The surface this nanobody covers is a short stretch of strand and loop, with a second loop nearby, on a TonB-dependent receptor from an Acidobacteriota bacterium. It offers backbone groups for hydrogen bonding, a small hydrophobic patch and two arginines.

The target, possibly one domain of the receptor: MMEAQTASITGTLTDAIGAVVQAAKVTARNTQTNTSRSTQTGDTGVYRVTNLLPGVYEVLFEKQSFQTLRFSNVNVRRVNRIRIEVSYEHGRSNQL

The starting binder: QVQLQESGGGLVQAGGSLRLSCAASGSTSGINRMGWYRQAPGKQRELVAAIYSTGITLYANSVKGRFTISRDNAANTVYLQMNSLKPEDTAVYYCNVDKRLSRRGNVDYWGQGTQVTVSS

Modelled complex:
Amino acid sequence: MMEAQTASITGTLTDAIGAVVQAAKVTARNTQTNTSRSTQTGDTGVYRVTNLLPGVYEVLFEKQSFQTLRFSNVNVRRVNRIRIEVSYEHGRSNQL
Amino acid sequence: QVQLQESGGGLVQAGGSLRLSCAASGSTSGINRMGWYRQAPGKQRELVAAIYSTGITLYANSVKGRFTISRDNAANTVYLQMNSLKPEDTAVYYCNVDKRLSRRGNVDYWGQGTQVTVSS
């Protein structure tokens, strides 16, 4: 029954002036199992962390010279596609 | 429009605690996130913590485990409990509320700031 029906967390990362931030490490950690999956933002600043099982996640964003950001209490349900848009420029991203 | 009223800043010894409050009033529908930024002399304003209407929280890694953000949705009020304060936490703390607009994304509102000073 449990085919490839997993969840994902996606979004974009932009800096203080709205430019995309490439090659930032994005780590999603299931706080209940302590299992992690990581990816990097691409050329358009987009990231996708896929194949996530249901659980409560923390999502960590890391890039040299940028403030490290930690999202917590991210509830992932079966077959969810969760968007977290991250910007170091306040007022431009926030689609949750 | 949204009006923000901050309170709770002050002078405290290292290792001490403070609790900041920020009440939003006015056109509060559509508020997406509420949170706190800080700015120390000679530095750029940086995120401290935010909380979304979904209950998702966001922290700067530098305050992990020491600061706790919470909100009272009925009162449109956000709180920042700051424990184990260090001199490097000294800054003006600004309440920030992000409100979703239908056309061009979000707009944010800022409080006037409250000074937090941590002495050694």

Residues are numbered sequentially along each chain, not by an antibody scheme. All structures here are computer models, and every effect on binding is predicted from them rather than measured.

At the start, the binder's CDR2 runs along the target, with Thr57, Tyr59 and framework Asn61 pairing backbone to backbone with target Ser72, Arg70 and Thr68, respectively. Binder Tyr52, Ile56 and Leu58 cover the patch formed by target Leu69, Phe71, Val74 and Leu96. In CDR3, Asp108 rests against target Gly91. Each trial makes one or two swaps in the running best, which is initially this design.

## Trial 1

What does I56M+L58I, a pair of conservative swaps in CDR2, do?

Result: It scores far below the starting design. Ile56 lay against target Val74 and Leu96, and Leu58 against target Leu69 and Phe71, but the variant cannot be placed with confidence. Both new side chains are hydrophobic, so shape may matter here, though neither swap can be blamed alone.

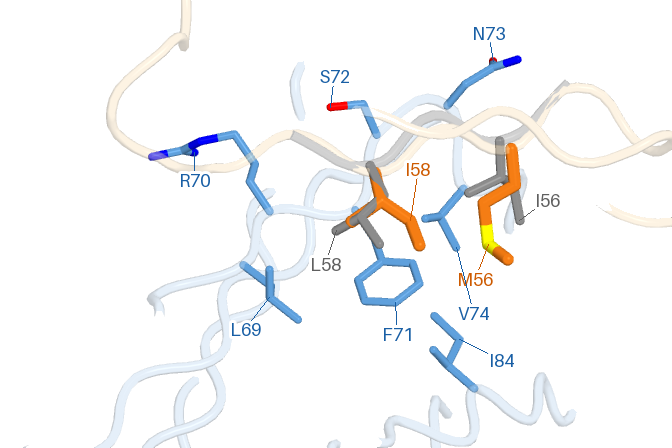
I56M+L58I near target Leu69, Phe71 and Val74, with old side chains gray, new ones orange and target residues blue. Here and below, any dashes link polar atoms that lie close in one sampled model; only those that persist from model to model count as bonds in the text.

## Trial 2

How does the binder fare with Y52G+T57P in CDR2?

Result: It underperforms the start in silico by a wide margin, and no reliable pose emerges. Glycine removes the ring that met target Phe71. Proline lacks the amide hydrogen that Thr57 may use in pairing with target Ser72. Either loss could be responsible.

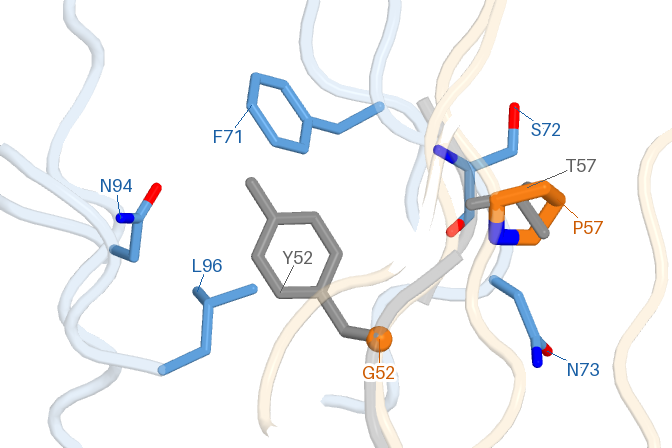
Y52G+T57P laid onto the earlier pose, beside target Phe71, Ser72 and Leu96.

## Trial 3

What happens when N106Y puts an aromatic ring in CDR3?

Result: The design scores far below the start. Asn106 only grazed target Ser93 and Gln95, yet with tyrosine the binder has no dependable placement. The ring might crowd the target or reshape CDR3, but such light contacts do not explain so large a drop.

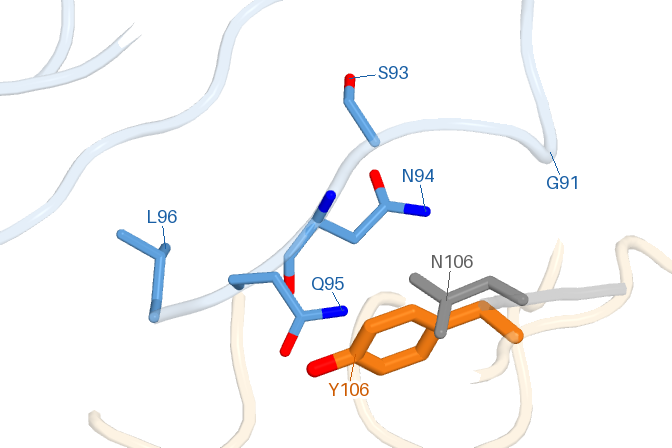
N106Y overlaid on the earlier pose, near target Ser93 and Gln95.

## Trial 4

What comes of changing two CDR2 neighbours with L58M+Y59Q?

Result: This pair outperforms the start in silico and becomes the running best. Leu58 touched target Leu69 and Phe71, whereas Met58 keeps only Phe71. Gln59 preserves the backbone hydrogen bond to target Arg70. Flexible methionine may fit the ring more easily, and glutamine may suit the arginine's polar surroundings, but this trial cannot divide the credit.

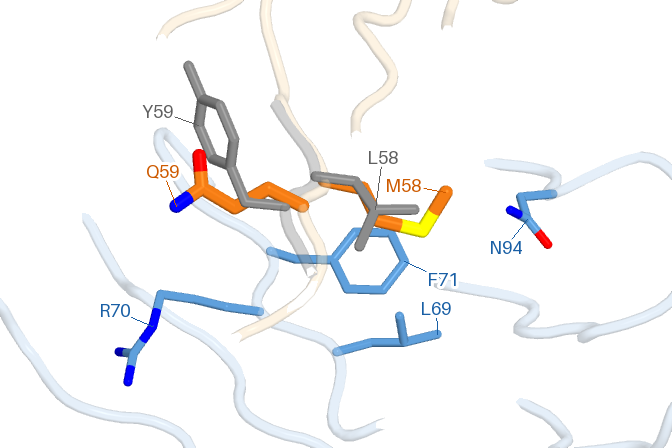
L58M+Y59Q beside target Leu69, Arg70 and Phe71.

## Trial 5

How do the neutral polar side chains of M58Q+D108T compare?

Result: They score below the running best. Gln58 stays against target Phe71 and hydrogen-bonds to the backbone of target Gly91. Thr108 bonds to target Arg92, which Asp108 only brushed, and binder Arg33 meets that arginine too. However, the pose shifts: binder Ala60 leaves target Gln67, and binder Asn61 loses its backbone bond to target Thr68. These framework losses may outweigh the gains.

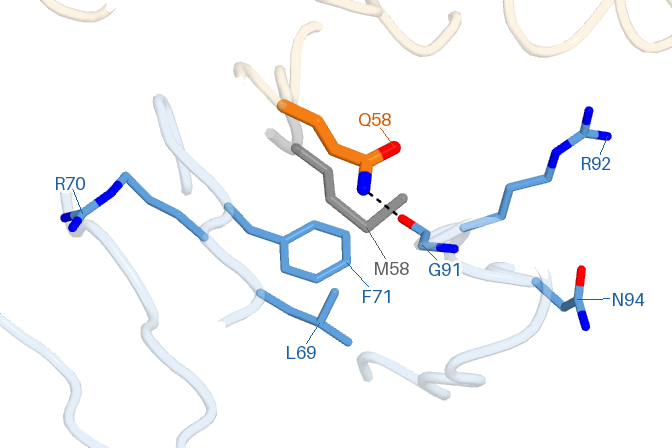
M58Q with target Phe71, Gly91 and Arg92.

## Trial 6

What is the effect of adding two arginines to CDR2 with G55R+T57R?

Result: The variant greatly underperforms the running best in silico, and its pose is uncertain. Gly55 and Thr57 used their backbones to bond with target Asn73 and Ser72. Long, positive side chains could disturb that geometry or be repelled by the target's arginines.

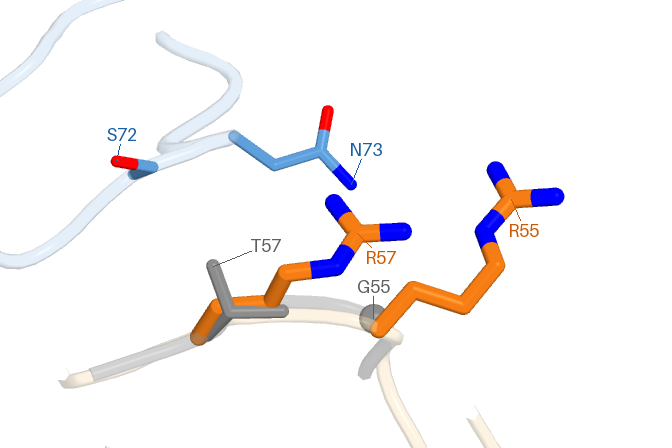
G55R+T57R laid onto the earlier pose, next to target Ser72 and Asn73.

## Trial 7

What about two leucines in CDR2, G55L+I56L?

Result: This scores far below the running best, with no convincing placement. Gly55 bonded to target Asn73, and Ile56 leaned on target Val74. Glycine allows backbone angles that leucine disfavors, while moving the branch point at position 56 may spoil the fit. The two effects cannot be separated here.

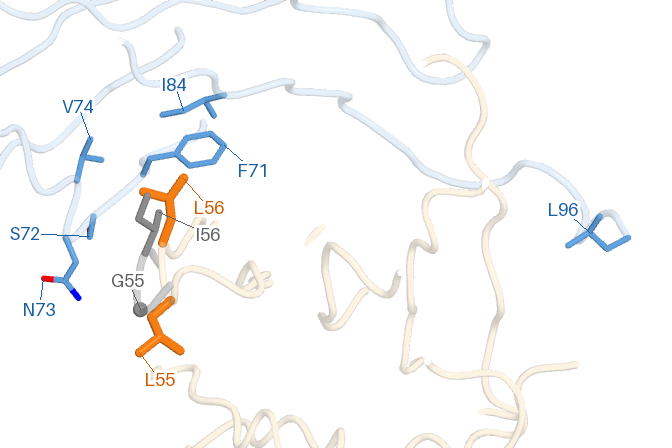
G55L+I56L near target Asn73, Val74 and Leu96.

## Trial 8

How does Y52L, trading a CDR2 ring for an aliphatic side chain, turn out?

Result: Leucine underperforms tyrosine in silico. Tyr52 sat against target Phe71, while Leu52 makes no consistent contact with the target. It probably lacks the reach and flat face needed to meet that ring.

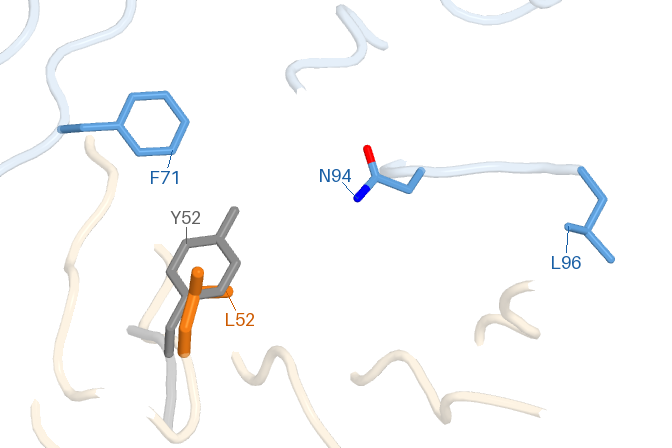
Y52L with target Phe71, Asn94 and Leu96.

## Trial 9

What follows from I56D+D98Y, one swap each in CDR2 and CDR3?

Result: The pair scores far below the running best and yields no trustworthy pose. Aspartate puts a charge where Ile56 covered target Val74, which is likely costly. Asp98 had no regular target contact, although tyrosine there could still alter CDR3's shape.

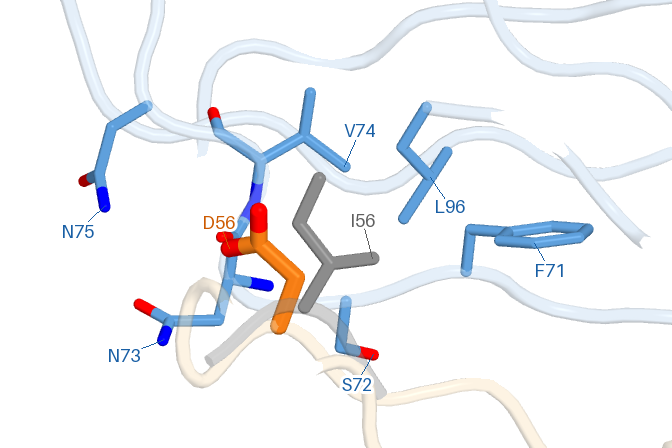
I56D overlaid on the earlier pose, near target Phe71 and Val74.

## Trial 10

What does trimming that CDR2 side chain with I56A do?

Result: The trimmed design scores below the running best. Ala56 no longer reaches target Val74 and only skims target Ser72 and Asn73. As a lone swap, it suggests that isoleucine's hydrophobic bulk is useful here.

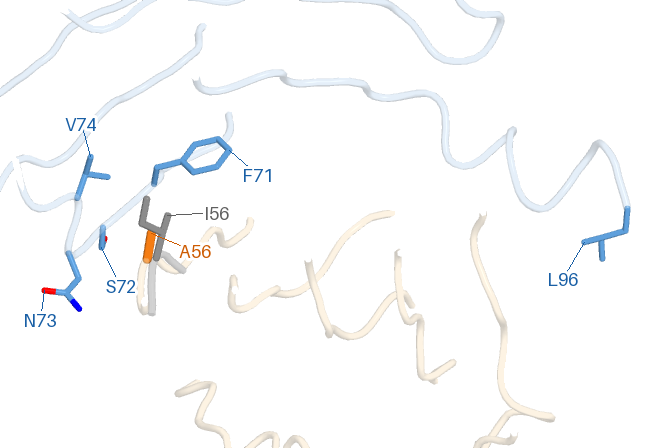
I56A beside target Ser72, Asn73 and Val74.

## Trial 11

How does CDR2 respond to T57W+M58L?

Result: In silico, the variant underperforms the running best. Trp57 keeps the backbone bond to target Ser72 and adds packing against it, while Leu58 still meets target Phe71. The binder shifts, however, and its Ala60 contact with target Gln67 and Asn61 backbone bond to target Thr68 disappear. The extra packing apparently does not compensate.

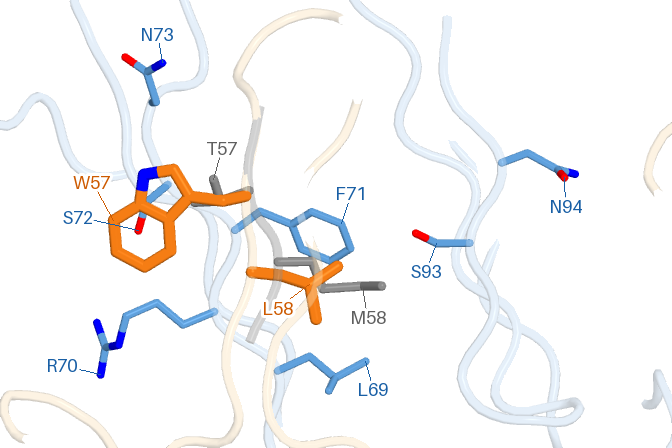
T57W+M58L along target Arg70, Phe71 and Ser72.

## Trial 12

What if M58Y offers the hydrophobic patch another ring?

Result: Tyrosine scores below methionine. Tyr58 keeps target Phe71 and adds target Leu69, and binder Arg33 reaches target Arg92. Meanwhile, binder Leu47 and Ala60 lose their contacts with target Gln67, and the backbone bond from Asn61 to target Thr68 breaks. The rigid ring may be levering the framework away.

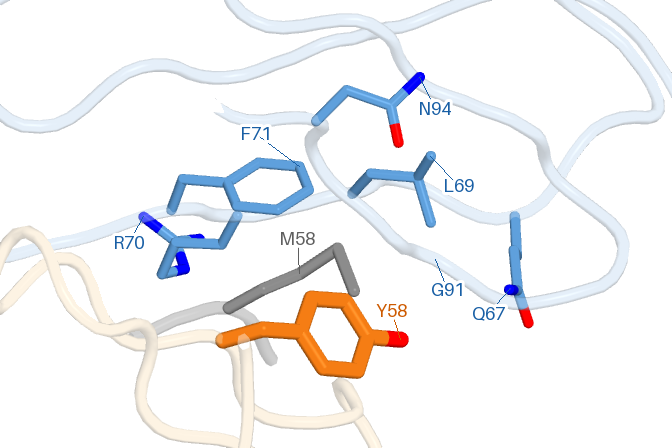
M58Y with target Gln67, Leu69 and Phe71.

## Trial 13

Where does Y52R+G55I, again in CDR2, leave the design?

Result: It underperforms the running best heavily in silico, with no settled pose. Arginine replaces the aromatic partner of target Phe71 with a positive charge, and isoleucine restricts the backbone that bonded to target Asn73. Either or both could be at fault.

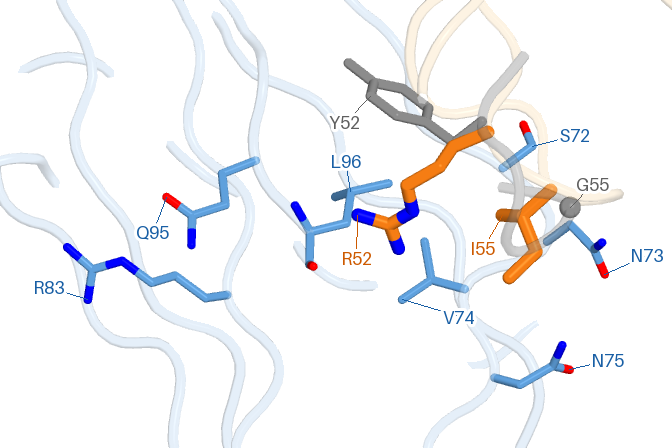
Y52R+G55I laid onto the earlier pose, near target Asn73, Val74 and Arg83.

## Trial 14

What does M58N+D108E do, shortening a CDR2 side chain and lengthening one in CDR3?

Result: It scores far below the running best. Asn58 retains target Phe71 and bonds to the backbone of target Arg70. Glu108 turns a glancing contact with target Arg92 into packing and a salt bridge. Yet Ala60 again leaves target Gln67, and Asn61 loses its backbone bond to target Thr68. Those losses may contribute, but they do not explain the size of the fall.

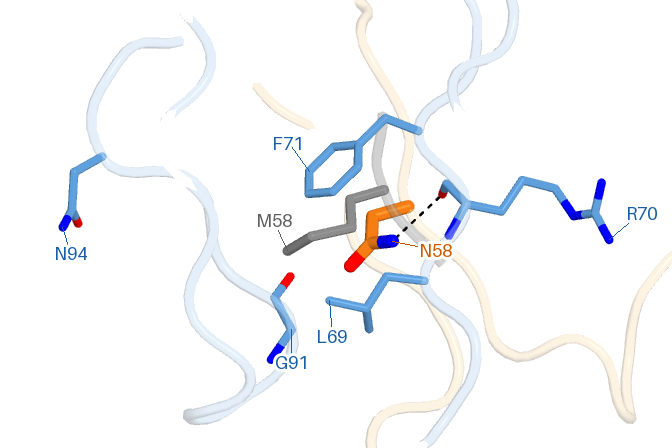
M58N beside target Arg70 and Phe71.

## Trial 15

How does more hydrophobic bulk in CDR2, G55L+I56W, fare?

Result: By a large margin, it underperforms the running best in silico, and the binder cannot be reliably positioned. Leucine may strain the backbone facing target Asn73, and tryptophan may be too large for the space Ile56 filled beside target Val74.

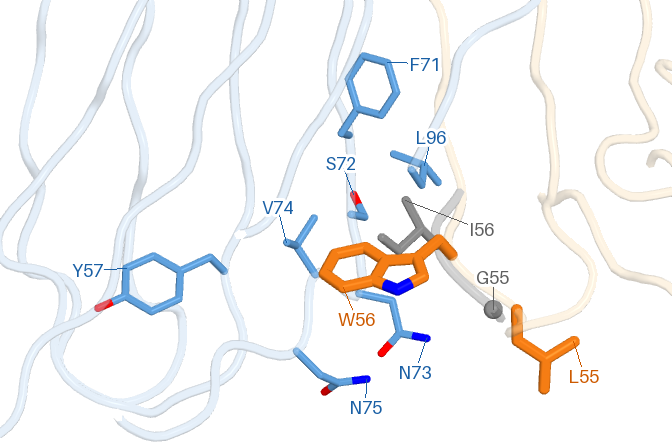
G55L+I56W overlaid on the earlier pose, near target Phe71, Asn73 and Val74.

## Trial 16

What happens when Q59Y restores the original CDR2 tyrosine?

Result: The reversal scores below the running best, so Gln59 stays. Both residues make the same backbone bond to target Arg70, leaving the difference unexplained by contacts. The lone swap does show that the predictions prefer glutamine when the binder carries Met58.

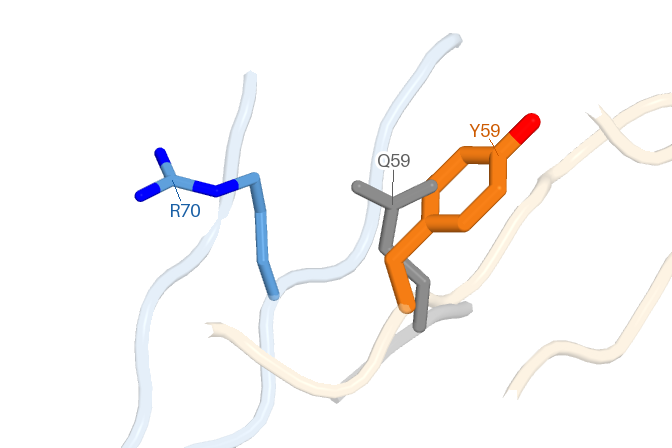
Q59Y next to target Arg70.

## Trial 17

What does M58E, a negative charge beside the hydrophobic patch, do?

Result: It scores far above the running best and takes its place. Like methionine, Glu58 lies against target Phe71, presumably through its methylene groups. Its charge may complement target Arg70 and Arg92, though it forms no modelled salt bridge itself. Elsewhere in this design, binder Gln59 has an additional hydrogen bond to target Arg70, and binder Asp108 forms a salt bridge with target Arg92.

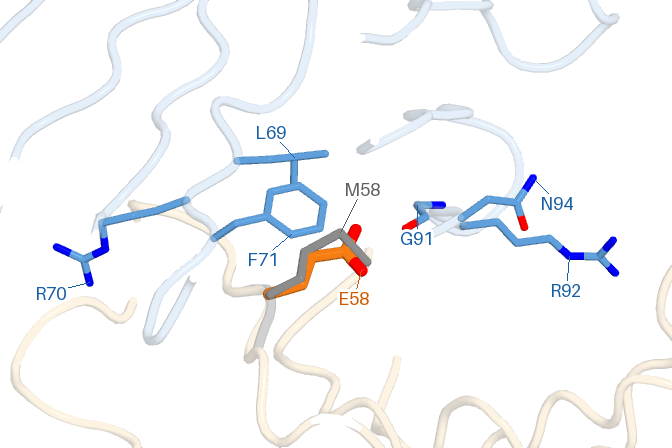
M58E among target Arg70, Phe71 and Arg92.

## Trial 18

With Glu58 in place, how does I56A+T57E compare?

Result: The pair falls well short, scoring far below the running best, and its pose is unreliable. Alanine removes the bulk that met target Val74, a swap already unfavorable alone in the earlier background. Glutamate may further unsettle the pairing of position 57 with target Ser72, but its share is unknown.

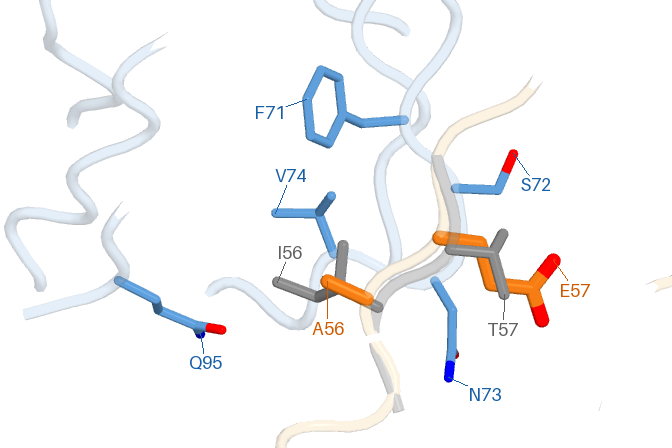
I56A+T57E laid onto the earlier pose, beside target Ser72 and Val74.

## Trial 19

What does a glutamate elsewhere in CDR2, Y52E, bring?

Result: It underperforms the running best in silico by a long way, with no credible placement. The ring that rested on target Phe71 is gone, and negative charge appears to be no substitute at this position.

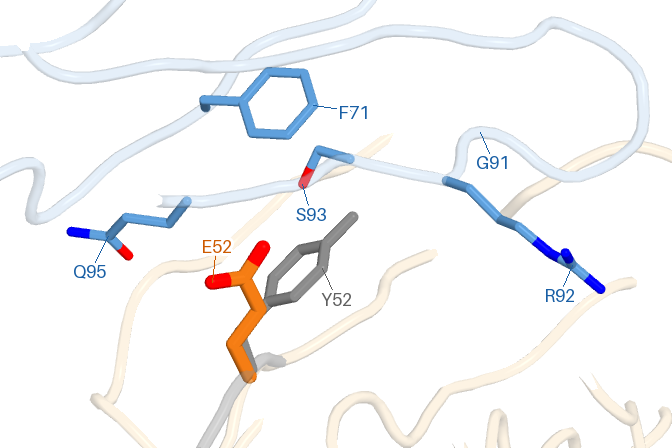
Y52E overlaid on the earlier pose, near target Phe71 and Arg92.

## What does this target want from a binder?

The overall best is the design from trial 17. It carries L58E+Y59Q relative to the start and scores far above it.

Its sequence: QVQLQESGGGLVQAGGSLRLSCAASGSTSGINRMGWYRQAPGKQRELVAAIYSTGITEQANSVKGRFTISRDNAANTVYLQMNSLKPEDTAVYYCNVDKRLSRRGNVDYWGQGTQVTVSS

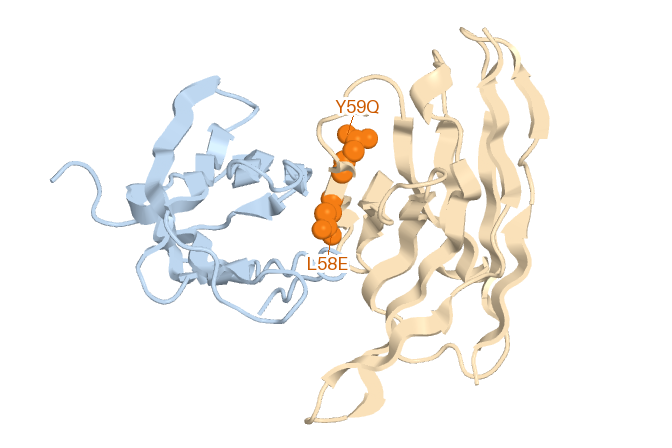
The whole final complex, with the target pale blue, the binder pale orange and the side chains of L58E+Y59Q as orange spheres.

The predictions favor a binder that stays aligned along target residues 67 to 74. Binder Thr57, Gln59 and Asn61 pair with the backbone of target Ser72, Arg70 and Thr68. Binder Gly55 holds target Asn73 at one end, while binder Leu47 and Ala60 hold target Gln67 at the other.

For side chains, they favor an aromatic tyrosine at binder position 52 against target Phe71, and a hydrophobic isoleucine at 56 against target Val74. Position 58 does best with glutamate, which combines a flexible stem with negative charge, and 59 with polar glutamine beside target Arg70. Binder Asp108 supplies an acidic partner for target Arg92. Keeping binder Gly55 and Thr57 is prudent, although they were only ever changed alongside other residues.

The predictions argue against removing the ring at binder position 52, shrinking 56, or placing tyrosine at 58 or 106. They also disfavor gaining contacts at the framework's expense: every variant modelled with new contacts but a looser hold on target Gln67 and Thr68 scores below its running best.